Target, the molecular chaperone DnaJ from Bacillota (possibly a single domain of it): MDEIMNLTKCDFNKCLNDFCSLIKLKIDLGNIDECMELVKEKMKDYPDSPVPHNLLGILMEIRGNHLLAMKHFRAAWALDPCYEPASKNLDNLAMYGTNKKYIFS

Starting design, a 92-residue minibinder: MSLYEIEVRIPSKNYSVRFEIEEKNRKEARKLFELLRTIFYFVYHEGKLSIEEAVQIIAKRFGLSEEQIKEMRELLEKAKGQEVTAILRKLN

Structure prediction before any mutation:
């Protein structure tokens, strides 16, 4: 059965999930420094949100700064203990060492 | 593994690009299919992705040939101000 999607009549809610998708796409392009700046700007707009901290944790892990990555994942979890991406990243990256599976949202 | 076709169309210009993906099941194919909506949103609504960035992402994620990359770039350039639709079809 064919699925049809209109790509230009977008009914997206303004939400941080769309921002997470953008960051993931830019990481695929290798634009890590740009991602860092975008996430820091979003953190200023949403200071109580765990989402920018989770994204910074992922970016820091990609850069090889594991300690700072864990700090940001813990900050995301502290802001919202029900925010599953942060708890999953803490489990995946701290307990198992070499798991490079990142949970963006 | 199943084979799916994606067609991206600009009906007003009678222009389309077709390519195939191979995925474990329809759920995984749909995730990849819905990525197109995200890419188009950031190119045309938010202006956070350039056309060249979008082409690079689509080429990498959907496994486009060099000819399909040229066609997709042309499609994205032609799509400005136009309605664009995409179709996901299971081939087998």
């Amino acid at each position: 059965m064919d699925e049809i999607m209109n790509l230009t009549k977008c009914d997206f809610n303004k939400c941080l999930n769309d921002f997470c998708s953008l960051i993931k796409l830019k990481i695929d392009l290798g634009n890590i420094d740009e991602c860092m700046e975008l996430v820091k700007e979003k953190m200023k707009d949403y200071p109580d949100s765990p989402v920018p901290h989770n994204l910074l944790g992922i970016l820091m892990e990609i850069r090889g700064n594991h300690l700072l990555a864990m700090k940001h994942f813990r900050a995301a979890w502290a802001l919202d203990p029900c925010y599953e991406p942060a708890s999953k990243n803490l489990d995946n990256l701290a307990m198992y060492g070499t798991n490079k599976k990142y949970i963006f949202s | 593994m199943s084979l799916y076709e994606i067609e991206v169309r600009i009906p007003s210009k009678n222009y389309s690009v077709r390519f195939e993906i191979e995925e474990k099941n329809r759920k995984e194919a749909r995730k990849l299919f819905e990525l197109l909506r995200t890419i188009f949103y950031f190119v045309y609504h938010e202006g956070k992705l350039s056309i060249e960035e979008a082409v690079q992402i689509i080429a990498k994620r959907f496994g486009l040939s060099e000819e399909q990359i040229k066609e997709m770039r042309e499609l994205l350039e032609k799509a400005k101000g136009q309605e664009v639709t995409a179709i996901l079809r299971k081939l087998n």

The site takes in the target's N-terminal stretch, with a strand from E3 to N6, and a helical surface from D18 to L38. The starting design has no reliable pose on it. Every structure and effect on binding here is a computed estimate, and none has been measured. Mutations are always in the binder, and each variant is compared with the template, the best design so far.

## Asparagine at 26

Q: What does R26N do in the binder's first helix?

A: Predicted binding is essentially unchanged. The binder has no settled pose with either the long, charged arginine or the short, neutral asparagine, so there are no contacts to interpret. The template keeps R26.

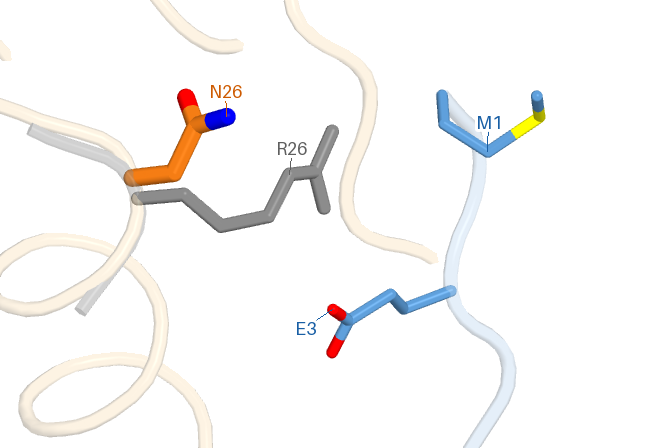
R26N near target M1 and E3, with the old side chain in gray, the new one in orange and target residues in blue. Each close-up shows one of several predicted models, with close polar atoms joined by dashes; a bond that most other predictions lack is treated as absent in the text.

## Glutamine at 26

Q: How does R26Q fare at the same position?

A: The calculation again finds no real difference. Glutamine reaches one carbon further than asparagine, but the pose stays uncertain and the mutation is dropped.

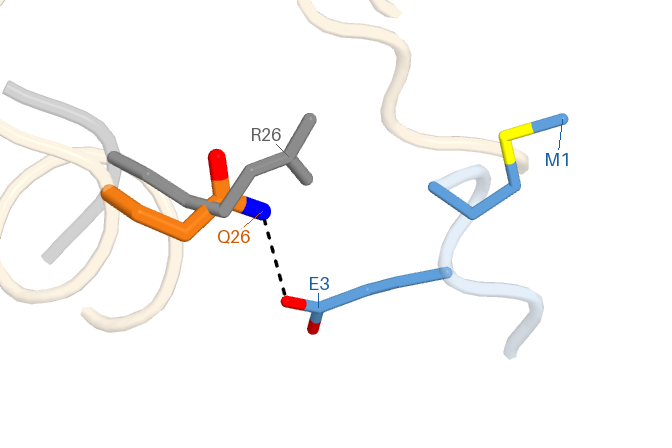
R26Q near target M1 and E3.

## Leucine at 48

Q: What happens with K48L, in the loop after the first helix?

A: Predicted binding is stronger, and a credible pose appears. L48 rests against target L22 while its backbone hydrogen-bonds to target K26. Pairing two leucines buries nonpolar surface, which may help this early design settle. K48L joins the template.

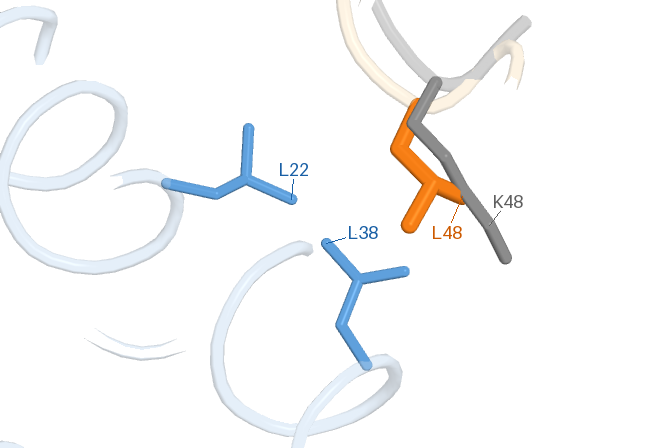
K48L with target L22 and L38.

## Positions 37 and 87

Q: What about R37P+I87Q, in the first helix and third strand?

A: Predicted binding stays about level. P37 keeps arginine's contact with target M5 and adds L7. Q87 lies against target D2 and I4, as isoleucine does, and adds a hydrogen bond to D2. Losses elsewhere, including binder L35 against target L25, may offset these gains. Neither mutation is kept.

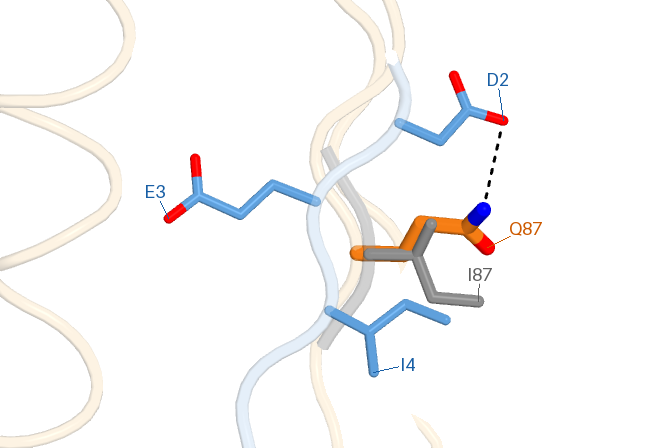
I87Q with target D2, E3 and I4.

## Leucine at 33

Q: How does the first helix respond to F33L?

A: Predicted binding is much the same. Phenylalanine touches target E3 and M5, while the smaller leucine holds only M5, and binder H45 and E83 find contacts further along the target. The aromatic ring appears dispensable, but the template stays as it is.

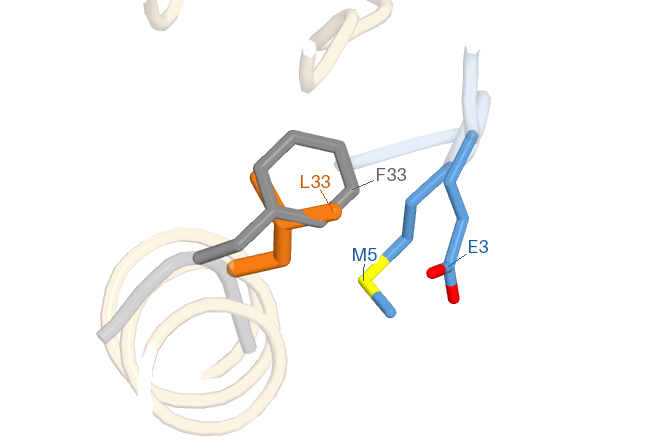
F33L with target E3 and M5.

## Positions 26 and 82

Q: What comes of R26K+Q82E, in the first helix and a loop?

A: The pair is neither favored nor disfavored by the calculation. Lysine preserves arginine's salt bridge to target E3, though not its hydrogen bond to the M1 backbone. Position 82 only grazes target T8 either way. Both mutations are set aside.

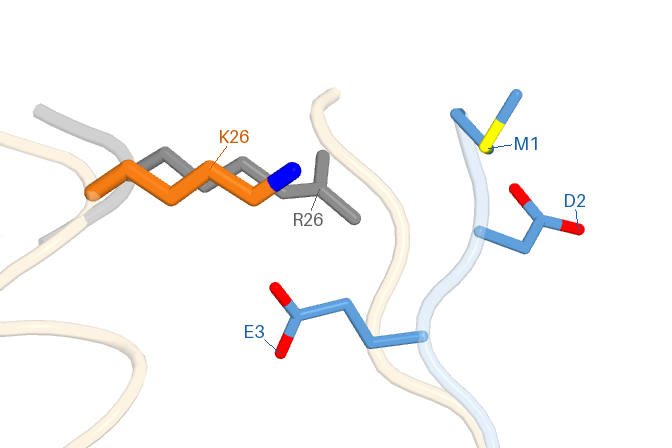
R26K with target M1, D2 and E3.

## Positions 35 and 39

Q: What is the effect of L35F+I39E, a turn apart in the first helix?

A: Predicted binding is weaker, and the pose becomes unreliable. In the template, L35 sits against target L25 and I39 just brushes it. A bulkier ring could crowd this spot, and a carboxylate is a poor neighbor for leucine, but either or both could be responsible. The pair is dropped.

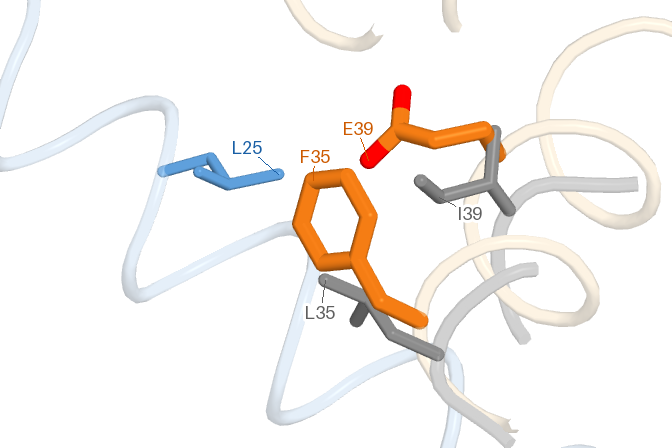
L35F+I39E near target L25.

## Tyrosine at 61

Q: What does R61Y do in the second helix?

A: Predicted binding is improved. Arginine makes only glancing contact with target L25 and D28, whereas tyrosine lies against L25 and hydrogen-bonds to D28. A nonpolar ring with a polar tip seems to suit this mixed surface, even though binder Q56 loses touch with target L29. R61Y is carried forward.

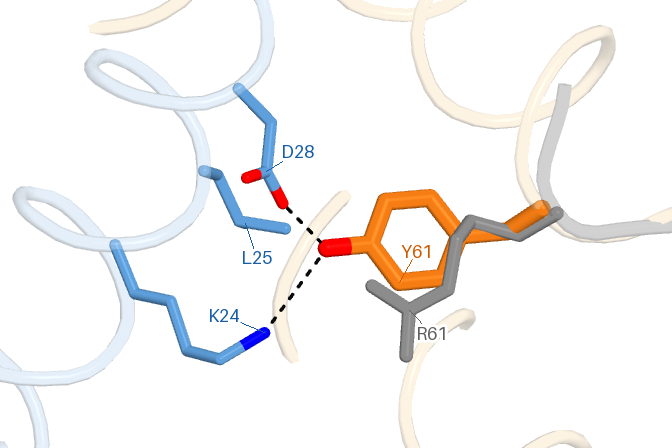
R61Y with target K24, L25 and D28.

## Positions 49 and 87

Q: How does L49T+I87R fare, in a loop and the third strand?

A: It is disfavored by the calculation. L49 nestles against target L22 and K26, which the shorter threonine hardly reaches. R87 retains isoleucine's contacts with target D2 and I4. Lost packing at 49 is a plausible cause, though neither mutation is tested alone. Neither is kept.

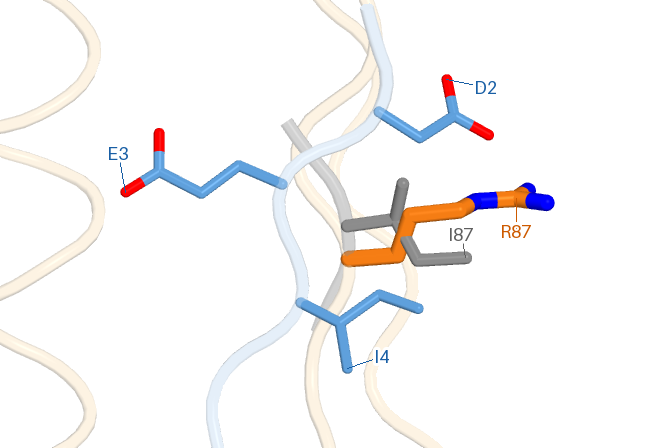
I87R with target D2, E3 and I4.

## Positions 33 and 38

Q: What happens with F33L+T38I, both in the first helix?

A: Predicted binding is much stronger. L33 touches target E3 and M5, as phenylalanine does. Threonine at 38 only skims target S21 and L25, while the larger, nonpolar isoleucine settles against S21. Binder R37 gains a salt bridge to target D18, although binder E34 also comes near that negative charge.

F33L alone made little difference in an earlier template, which points toward T38I without isolating it. Both enter the template.

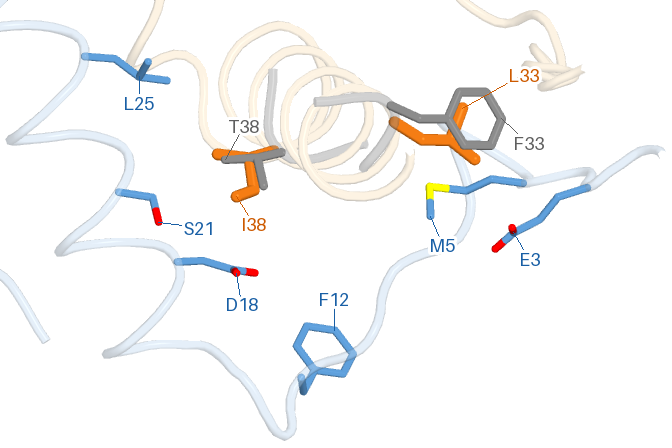
F33L+T38I with target E3, M5, F12, D18, S21 and L25.

## Lysine at 41

Q: What does Y41K change, further along the first helix?

A: This variant is favored by the calculation. Tyrosine leans on target C10, while lysine lies along target D18 and forms a salt bridge with it. A second positive charge beside this aspartate probably helps, especially with binder E34 close by. The template takes on Y41K.

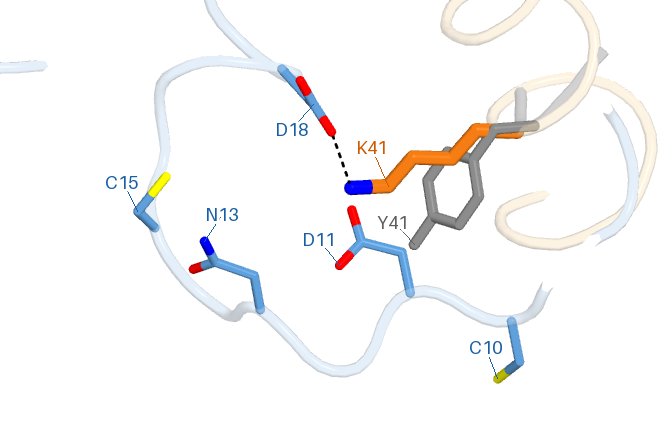
Y41K with target C10, D11, N13, C15 and D18.

## Positions 38 and 53

Q: What about I38R+E53P, one mutation in each helix?

A: Predicted binding is sharply reduced, and no dependable pose remains. In the template, I38 meets target S21, while E53 forms a salt bridge with target K26, touches L29 and hydrogen-bonds to N31. Arginine may be too long and charged for the first spot, and proline cannot make glutamate's polar bonds. Their effects cannot be separated, and both are discarded.

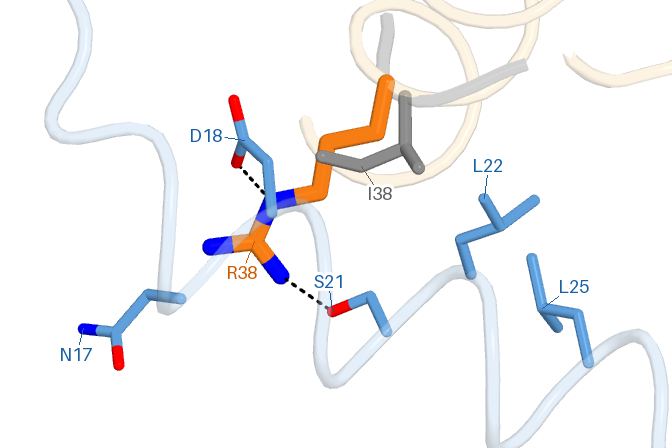
I38R near target N17, D18, S21, L22 and L25.

## Asparagine at 38

Q: What does I38N do on its own?

A: Predicted binding is far weaker. Asparagine trades isoleucine's packing on target S21 for no lasting contact. Binder R37 and K41 also lose contacts with target D18, and new ones, such as binder F42 against target L25, evidently do not compensate. A nonpolar side chain at 38 seems to seat this part of the helix, so I38 stays.

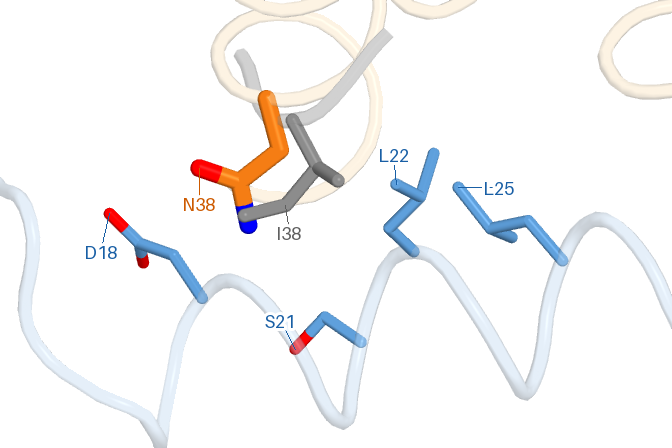
I38N with target D18, S21, L22 and L25.

## Histidine at 83

Q: How does E83H fare in the loop before the third strand?

A: Predicted binding is about unchanged. Glutamate hydrogen-bonds to target N6, while histidine only brushes N6 and T8. That bond apparently contributes little, and the template keeps E83.

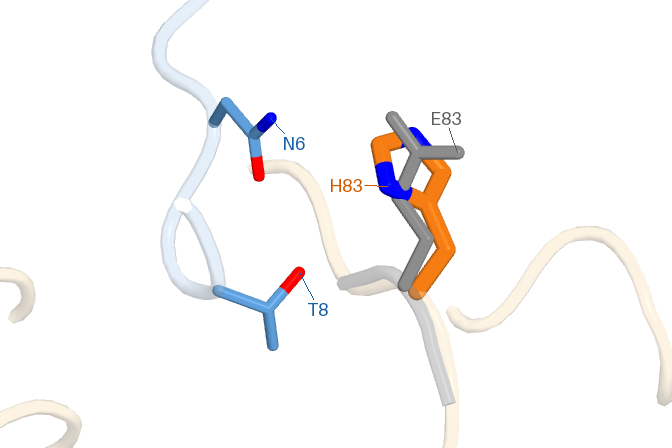
E83H with target N6 and T8.

## Positions 37 and 60

Q: What is the effect of R37I+K60P, in the first and second helices?

A: The calculation strongly disfavors it. Isoleucine keeps the contact with target M5 but gives up arginine's salt bridge to D18. K60 only grazes target D28, and proline loses even that and may distort the helix. Either could explain the drop; the earlier tolerance of R37P came before the D18 bridge had formed. The pair is dropped.

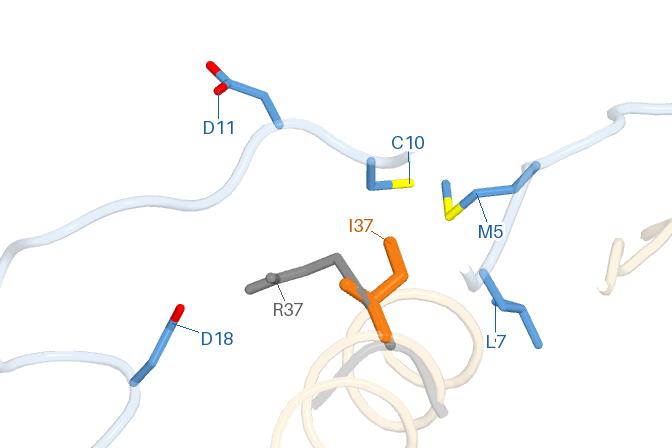
R37I with target M5, L7, C10, D11 and D18.

## Lysine at 48

Q: What happens when L48K restores the original loop residue?

A: Predicted binding hardly moves. Lysine loses leucine's contact with target L22, but keeps the packing on target L38 and the backbone hydrogen bond to target K26, and adds a salt bridge to target E41. Leucine's early advantage thus seems to depend on the rest of the interface. The template keeps L48.

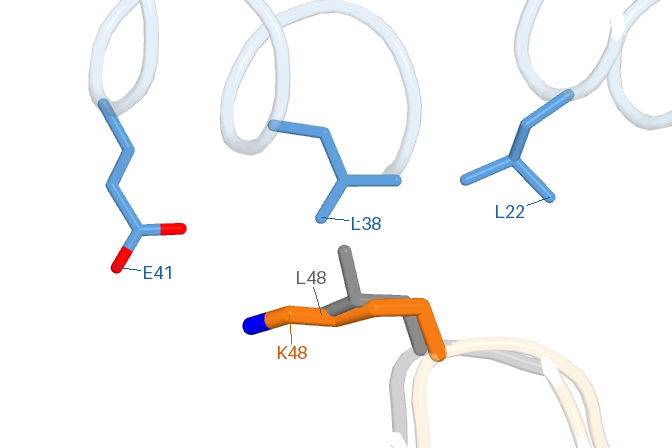
L48K with target L22, L38 and E41.

## What this target wants

The best design carries F33L+T38I+Y41K+K48L+R61Y. Its predicted binding is far stronger than that of the start, and its modelled interface is well defined.

Final sequence: MSLYEIEVRIPSKNYSVRFEIEEKNRKEARKLLELLRIIFKFVYHEGLLSIEEAVQIIAKYFGLSEEQIKEMRELLEKAKGQEVTAILRKLN

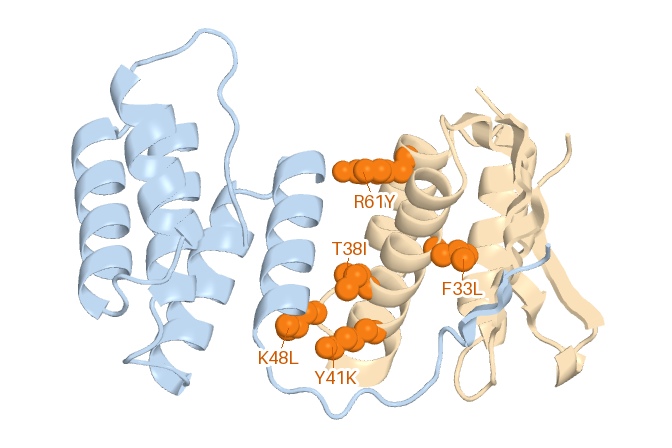
The final complex, with the target in pale blue, the binder in pale orange and side chains that differ from the start as orange spheres.

The predictions favor nonpolar cover for the target's helix. Binder I38 against target S21 has the clearest support, and binder L35, F42, L49 and I57 extend the cover over target F19, L22, L25 and L29. Around this patch, the calculation favors lysine at 41 for target D18, where binder R37 also pairs, and tyrosine at 61 to span target L25 and D28. Binder E53 supplies a negative partner for target K26.

Along the target's N-terminal strand, binder V84, A86 and L88 make backbone hydrogen bonds, and binder R30 and R89 pair with target E3 and D2. These contacts are modelled but never tested by mutation. There is room for choice at 33 (leucine or phenylalanine), 83 (glutamate or histidine) and, once the interface is established, 48 (leucine or lysine).

Above all, the predictions argue against a polar side chain at 38. With less certainty, since these changes come in pairs, they also disfavor added bulk or charge at 35 and 39, a small polar residue at 49, loss of the positive charge at 37, and proline in the second helix.